# Fitting a helical minibinder to the surface of MazF

A surface that mixes hydrocarbon with charge poses a problem for any partner: it must cover nonpolar side chains without leaving nearby polar groups cut off from water. This site on MazF, a bacterial mRNA interferase, was such a surface. Leucine, alanine and proline lay among arginine, aspartate and exposed backbone groups.

Target sequence: MRRGDLVTVALPGDFGKPRPALVIQSDQFADTATVSVLLLSSTLVDAPLVRLNIEPNSINSLRKTSQVMIDKIMTVKRDKLGEPFGHLDDESMVAVNRALALFLGFA

Starting sequence of the 94-residue binder: SSEAEKIAKEKIKELAEKFKNSGNVSPFLVDLALELKKKLGANSDHMRQLLKIFEKKHKEIKGNDPIKLAEKLLGSKELMKLMSKAYAEYIASQ

Co-folded model of the target and the binder:
């Protein structure tokens, strides 16, 4: 599991249906009990400062246009994460990094 | 100030060109916010106002074309006044 991987997250109260999430935790912190992630959604919302559109491709394995939700940061126990099913390309990760910097005040 | 306005207009044009064919205003607006904050020394209050201007102008174009959004931003007196105020305060604090 590495930063930029797409994983499934088992969330309470979601009828047991896992949600896709993006690993944003640095690879230097590989042994923590939890992992920091951003949720994805295929319900598209017009909020370009905190919703980044990602189109399906062969490396991310998404089935439809999805949004990385910059404002939905979660810390999740490792046993609630599935195996990586995809990965975001470098260009998308640059966009995520810069959106996080703006949202978190790391200017 | 004419210097702050010049800096803002140059960055809007530069980033609009960079993202002109993306069909996506998100990386354009995010990069623009970060660059204007850095170049003009904007504080958190200035940035809150700037992001509101971005959202308002994005709604006016009814689409996701960075070139069209840049045209709205370039014509925004509110944006230029805000950037001039931010820059004047930043210079005064140096």
């Amino acid at each position: 599991m590495r930063r930029g991987d797409l994983v499934t997250v088992a969330l309470p109260g979601d009828f047991g249906k896992p949600r896709p999430a993006l690993v944003i935790q640095s690879d230097q912190f590989a042994d923590t009990a939890t992992v920091s992630v951003l949720l994805l959604s295929s319900t598209l919302v017009d909020a370009p400062l905190v919703r980044l559109n990602i189109e399906p491709n062969s490396i991310n394995s998404l089935r439809k246009t999805s949004q990385v939700m910059i404002d939905k940061i979660m810390t999740v126990k490792r046993d609630k994460l599935g195996e990586p099913f995809g990965h975001l390309d470098d260009e998308s990760m640059v966009a995520v990094n810069r959106a996080l910097a703006l949202f978190l005040g790391f200017a | 100030s004419s210097e702050a306005e010049k800096i803002a207009k140059e960055k809007i044009k530069e980033l609009a060109e960079k993202f002109k064919n993306s069909g996506n205003v998100s990386p354009f607006l995010v990069d623009l916010a970060l660059e204007l904050k850095k170049k003009l020394g904007a504080n958190s209050d200035h940035m809150r106002q700037l992001l509101k201007i971005f959202e308002k102008k994005h709604k006016e174009i009814k689409g996701n074309d960075p070139i069209k959004l840049a045209e709205k931003l370039l014509g925004s007196k509110e944006l230029m006044k805000l950037m001039s105020k931010a820059y004047a305060e930043y210079i005064a604090s140096q």

At the outset, the binder's second helix made most of the contacts. Its V25 and S26 met the target loop at P48, while V30 lay between target L49 and the target helix bearing R98, A99 and L102. Binder D31 and E35 formed salt bridges with target R98, and A33, L34 and K37 continued the interface toward target A107. From the binder's third helix, L51 and H58 reached target L49 and P48, respectively.

Each round mutated the parent sequence, meaning the best design up to that point, and was judged against it. All structures and binding effects described here were predicted by computation, not measured in a laboratory.

## Round 1: H58L

H58L was disfavored by the calculation. The histidine, on the binder's third helix, had rested against target P48, but the leucine variant could not be placed reliably on MazF. Leucine offered hydrocarbon for packing, so the loss suggested that the flat shape or polar nitrogens of the histidine ring mattered.

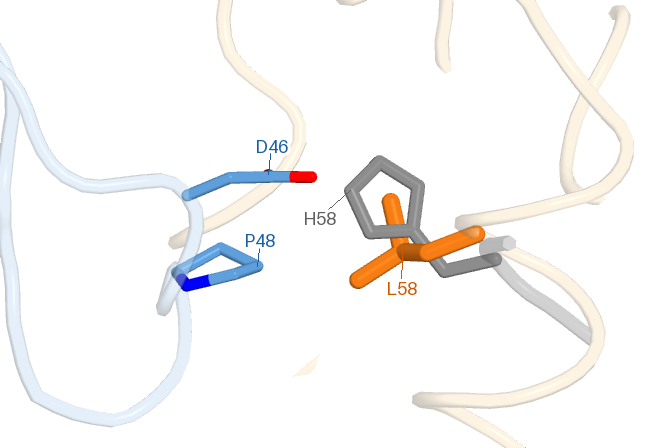
H58L beside target D46 and P48, with the old side chain in gray, the new one in orange and target residues in blue. Throughout, dashed lines are the polar contacts of just the one model drawn; only those that persist from model to model count as bonds in the text.

## Round 2: L29R

With L29R, predicted binding was greatly reduced. The leucine, on the second helix, had only grazed target P48 and L49, yet the variant had no dependable bound model. Such slight contact did not explain the loss. A long, charged side chain may have been hard to accommodate beside those nonpolar residues, or may have disturbed the binder's own packing.

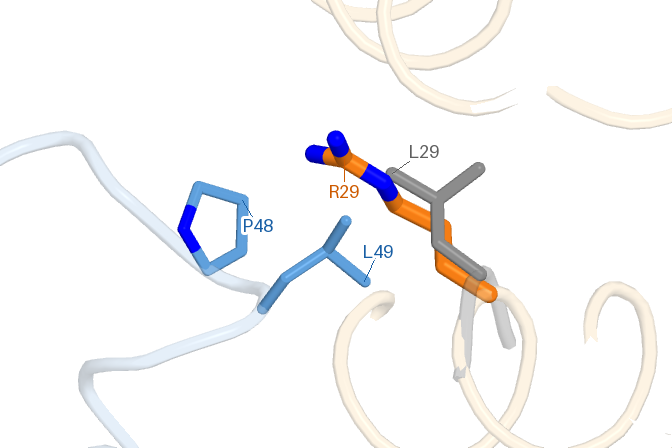
L29R with target P48 and L49.

## Round 3: V30R

V30R scored far below the parent sequence. The valine had occupied the middle of the interface, against target L49, R98, A99 and L102, and no convincing complex emerged with arginine in its place. The likely difficulty was burying a large positive group among hydrocarbons, close to the like charge of target R98.

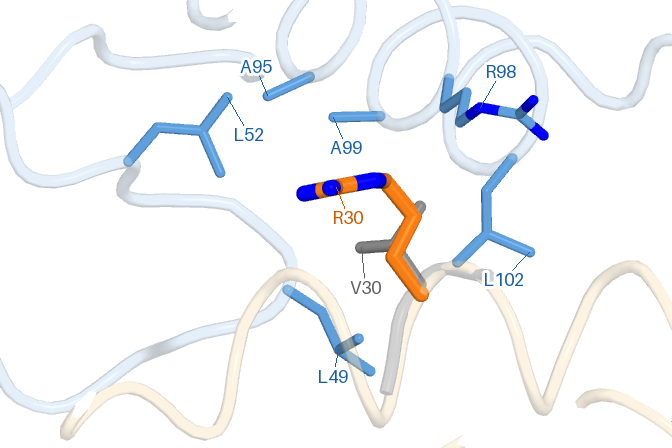
V30R among target L49, L52, A95, R98, A99 and L102.

## Round 4: H58D

The calculation strongly disfavored H58D. The ring that had lain against target P48 was gone, and the binder's placement became uncertain. Aspartate also brought negative charge into the neighborhood of target D46, a possible reason why it fared worse than leucine had.

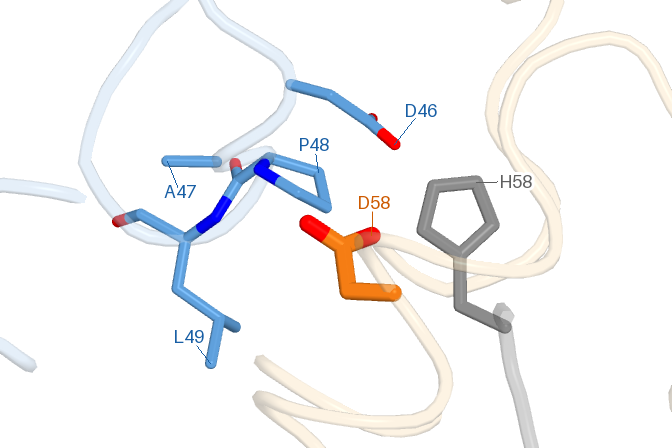
H58D, overlaid on the parent's pose, with target D46, A47, P48 and L49.

## Round 5: L29K and L34W

Together, L29K and L34W sharply reduced predicted binding. Binder L29 had skimmed target P48 and L49, while L34 had packed against target R98 and L102; the variant gave no trustworthy arrangement. Lysine repeated the positive charge tried at position 29, and tryptophan may have been too bulky at 34, but their effects could not be separated.

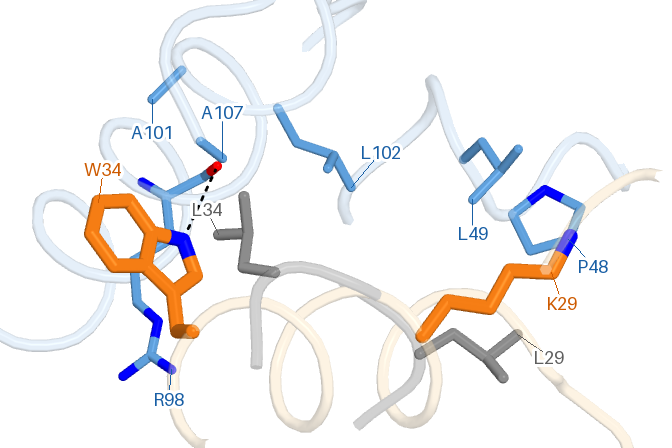
L29K and L34W with target P48, L49, R98, L102 and A107.

## Round 6: L34I

L34I was favored by the calculation and entered the parent sequence. Isoleucine kept the packing against target R98 and L102 and also reached target A107. Elsewhere, binder S26 gained contact with target L52, binder L29 settled against target P48, and binder H58 formed a hydrogen bond to target D46.

Leucine and isoleucine differ only in where the side chain branches. Moving the branch toward the backbone apparently let the helix seat more closely, with effects well beyond the mutated position.

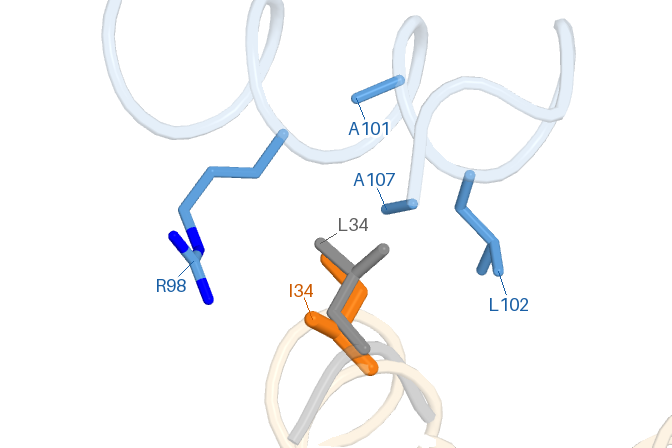
L34I beside target R98, A101, L102 and A107.

## Round 7: S26Y and H58Y

The pair S26Y and H58Y scored far below the new parent sequence. Binder S26 had hydrogen-bonded to the backbone of target P48 and R51 and nestled against target P48 and L52. Binder H58 had bonded to target D46 and touched target P48. With both tyrosines, no reliable binding geometry was found. Tyrosine has a hydroxyl, but its length probably made the original bonds hard to reproduce; either mutation could have been responsible.

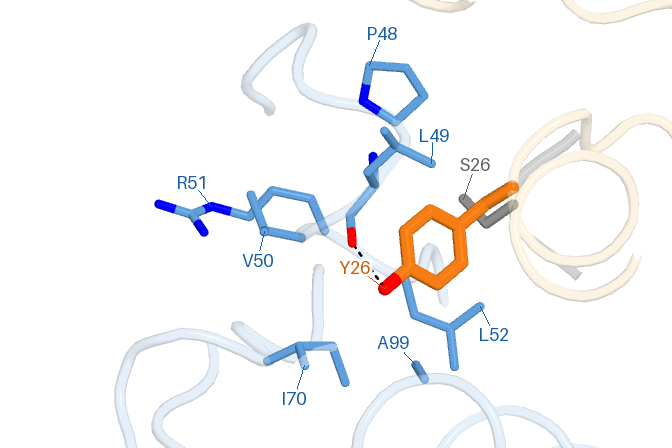
S26Y with target P48, L49, R51, L52 and their neighbors.

## Round 8: L51F

Predicted binding improved with L51F, which was carried forward. On the binder's third helix, leucine had contacted only target L49. Phenylalanine retained that contact and extended to target L102. The broader ring seemed to suit the space between the target's loop and helix, covering nonpolar surface on both.

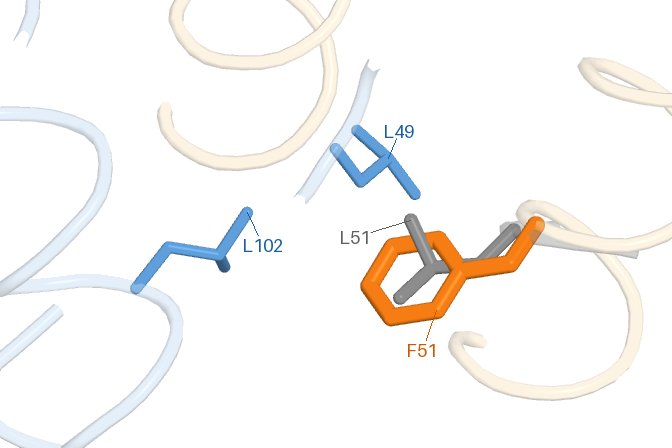
Binder mutation L51F with target L49 and L102.

## Round 9: N24S and V30W

Combining N24S with V30W was strongly disfavored. At position 30, valine had packed against target L49, R98 and A99. Tryptophan gave up target R98, added target R51, L52, I70 and A95, and hydrogen-bonded to the backbone of target L49. Binder L29 also gained contact with target L49.

Against these gains, serine lost the hydrogen bond from binder loop residue N24 to the backbone of target N53, and binder S26 parted from target L52. The missing bond, crowding by the indole ring, or both may have outweighed the wider contact.

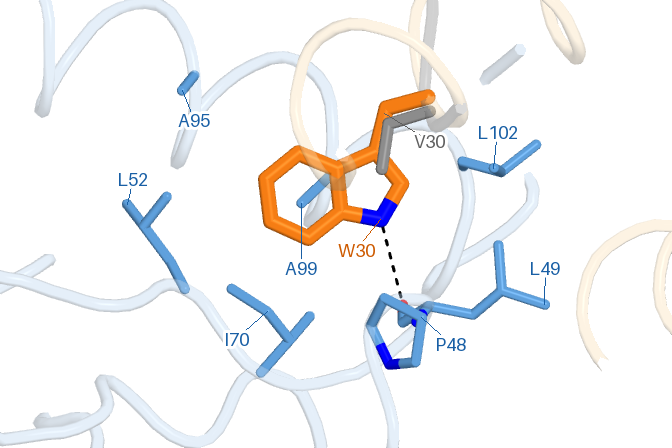
V30W among target P48, L49, L52, I70, A95, A99 and L102.

## Round 10: V30I

V30I left predicted binding essentially unchanged, and the parent sequence kept its valine. Isoleucine touched the same target residues, L49, R98 and A99, while binder A33 lost contact with target L102. The site evidently had room for an extra carbon but gave no net reward for it here.

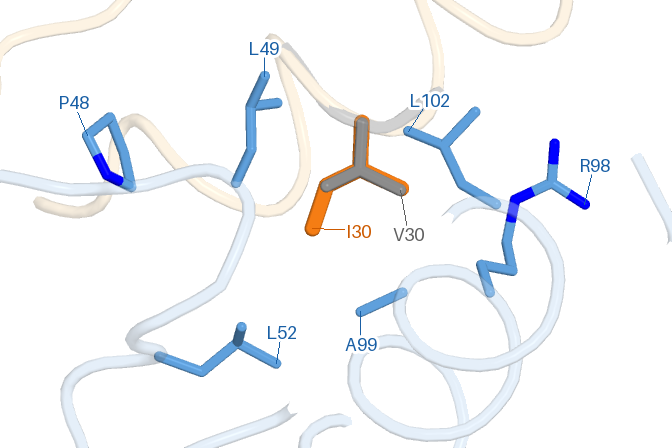
V30I among target P48, L49, L52, R98, A99 and L102.

## Round 11: V30I and D31L

V30I with D31L scored above the parent sequence, and both mutations were kept. Leucine replaced the salt bridge to target R98 with packing against that same residue. Binder I30 kept valine's contacts and added target L52, and binder P27 met target A95, although binder A33 again lost target L102.

Because V30I alone had been neutral, the gain pointed to D31L, by itself or in cooperation with isoleucine. Arginine has a hydrocarbon stem beneath its charged tip, and covering it may have been worth more than an ion pair competing with water.

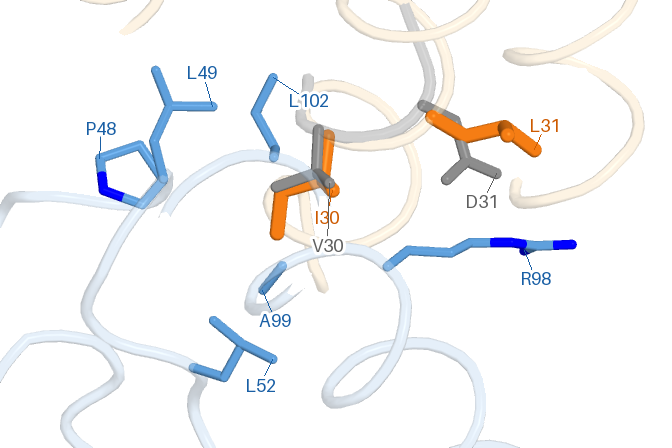
V30I and D31L with target L49, L52, R98, A99 and L102.

## Round 12: S26K and I30W

Predicted binding fell steeply with S26K and I30W. The serine had bonded to the backbone of target P48, and the isoleucine had fitted among target L49, L52, R98 and A99. The variant could not be positioned with confidence. Both replacements were larger, so crowding was plausible, though neither was tested alone.

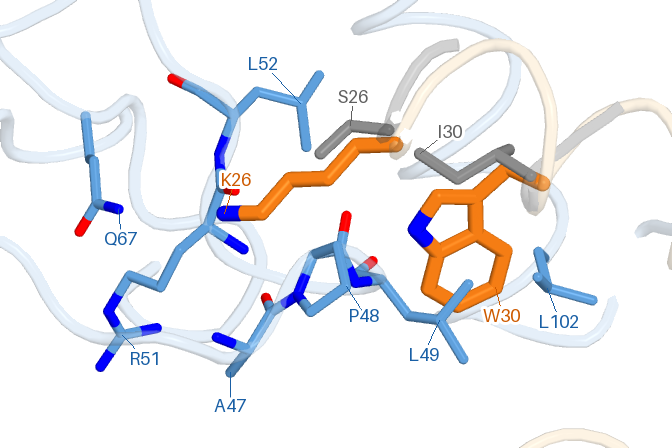
S26K and I30W, overlaid on the parent's pose, near target P48, L49, R51, L52 and L102.

## Round 13: L29V and L31P

L29V together with L31P was heavily disfavored. Valine packed against target L49 where leucine had met target P48, and proline made no lasting contact in place of leucine's with target R98. Binder N24, S26 and P27 lost their respective contacts with target N53, L52 and A95, while binder K18 came near the like charge of target R98. Proline lacks the backbone hydrogen that sustains a helix and may have distorted this one, although L29V could also have contributed.

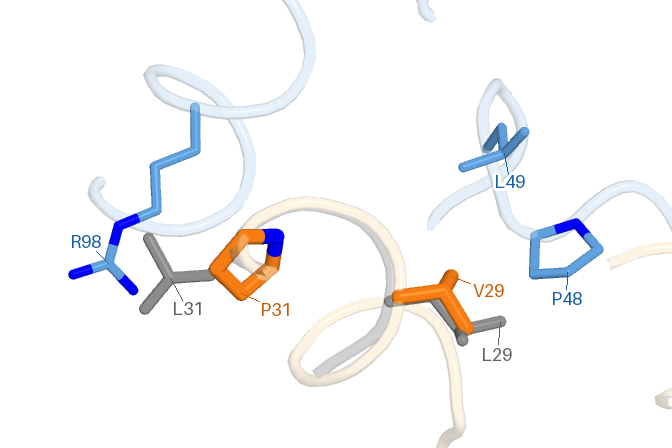
L29V and L31P with target P48, L49 and R98.

## Round 14: N24D and K59L

The variant carrying N24D and K59L scored far below the parent sequence. Aspartate merely brushed target N53, without asparagine's hydrogen bond to its backbone. Position 59, on the third helix, remained only marginally in touch with target D46. The binder shifted, S26 and I30 lost target L52, and binder H58 lost its bond to target D46. Aspartate's lack of a side-chain hydrogen-bond donor offered an explanation, but an effect of K59L could not be excluded.

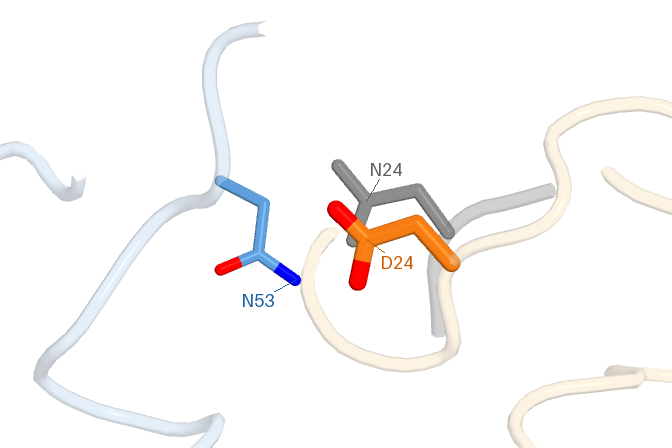
N24D beside target N53.

## Round 15: K37V

K37V greatly reduced predicted binding. Lysine, late in the second helix, had packed against A107, the target's last residue, and hydrogen-bonded to its backbone. Valine scarcely reached it, and renewed contact between binder A33 and target L102 did not compensate. This edge of the site appeared to need lysine's length and polar tip.

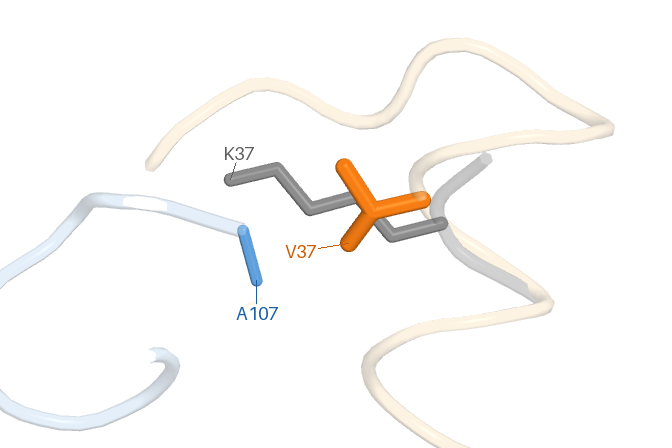
K37V beside target A107.

## Round 16: N43S

N43S scored below the parent sequence. Neither asparagine nor serine at this binder loop position made a persistent contact with MazF, so the interface contacts did not explain the result.

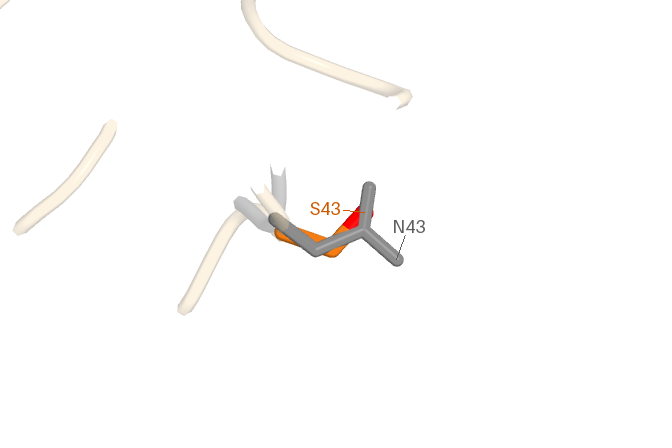
N43S, with no target residue near enough to be drawn.

## Round 17: P27L

The calculation strongly disfavored P27L. Leucine touched target A95 just as proline had, but its neighbors suffered: binder N24 lost its bond to target N53, binder V25 left target P48, and binder S26 left target L52. Proline is often well tolerated in the first turn of a helix, and here its rigid ring probably held the adjoining residues in position.

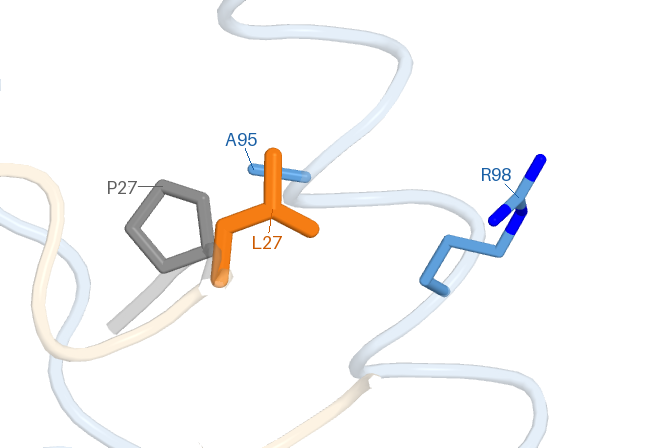
P27L with target A95 and R98.

## Round 18: S26F

With S26F, predicted binding was much reduced. Serine had lain against target P48 and L52, bonded to the backbone of the former, whereas the phenylalanine variant yielded no well-defined complex. This single mutation suggested a tight space suited to a small polar residue, consistent with the earlier pairs containing tyrosine or lysine there.

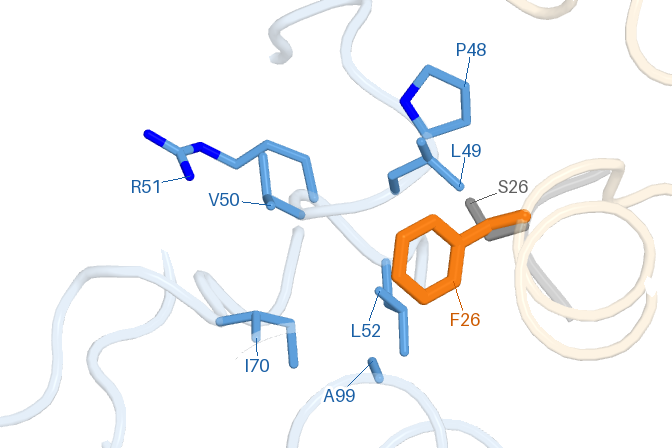
S26F with target P48, L49, R51, L52 and their neighbors.

## Round 19: V25I and P27F

V25I combined with P27F scored far below the parent sequence. Valine had rested on target P48 and proline on target A95; after the changes, the mode of binding was unresolved. Loss of proline's rigidity would fit the P27L result, but the share due to V25I remained unknown.

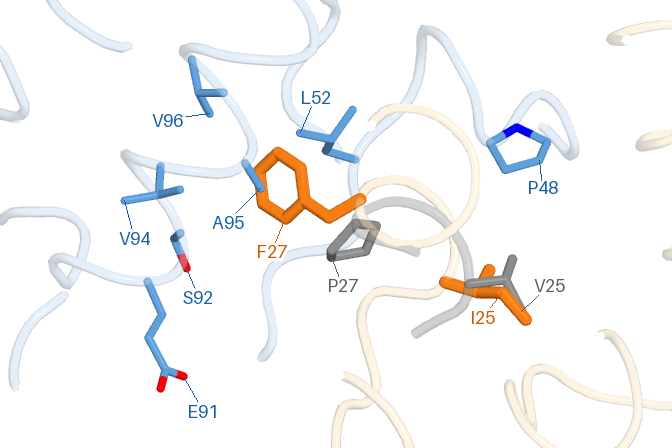
V25I and P27F, overlaid on the parent's pose, near target P48, L52, E91 and A95.

## The resulting design: V30I, D31L, L34I and L51F

The best design carried V30I, D31L, L34I and L51F. It scored far above the starting sequence, and its interface was predicted with confidence.

Final sequence: SSEAEKIAKEKIKELAEKFKNSGNVSPFLILLAIELKKKLGANSDHMRQLFKIFEKKHKEIKGNDPIKLAEKLLGSKELMKLMSKAYAEYIASQ

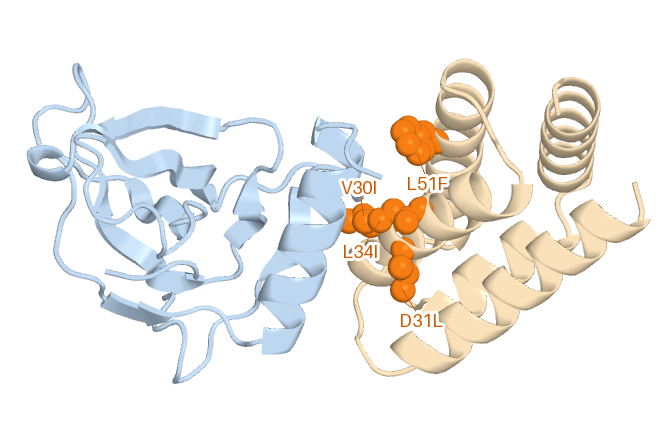
The whole final complex, with MazF in pale blue, the binder in pale orange and the side chains that differ from the start as orange spheres.

## What this surface asked of a binder

The predictions favored a closely fitted nonpolar center. Binder position 30 suited valine or isoleucine between target L49 and the target helix. Alongside I30, leucine at 31 was preferred to aspartate against target R98, and isoleucine at 34 spanned target R98, L102 and A107. From the third helix, binder F51 bridged target L49 and L102, with binder F54 also covering target L49.

Around that center, the predictions favored keeping polar side chains of suitable reach: binder N24 for the backbone of target N53, a small S26 for that of target P48, a long K37 for that of target A107, and H58 for target D46. They also favored retaining binder P27 near the start of the helix, with V25 and L29 resting against target P48.

The calculation disfavored positive charge at binder positions 29 and 30, aspartate or leucine at 58, bulk at 26 and 27, valine at 37 and serine at 43. Tryptophan at 30 or 34, proline at 31 and replacements of N24 were also suspect, though they appeared only in disfavored pairs. Overall, added nonpolar contact was favored in designs that kept the surrounding polar anchors in place.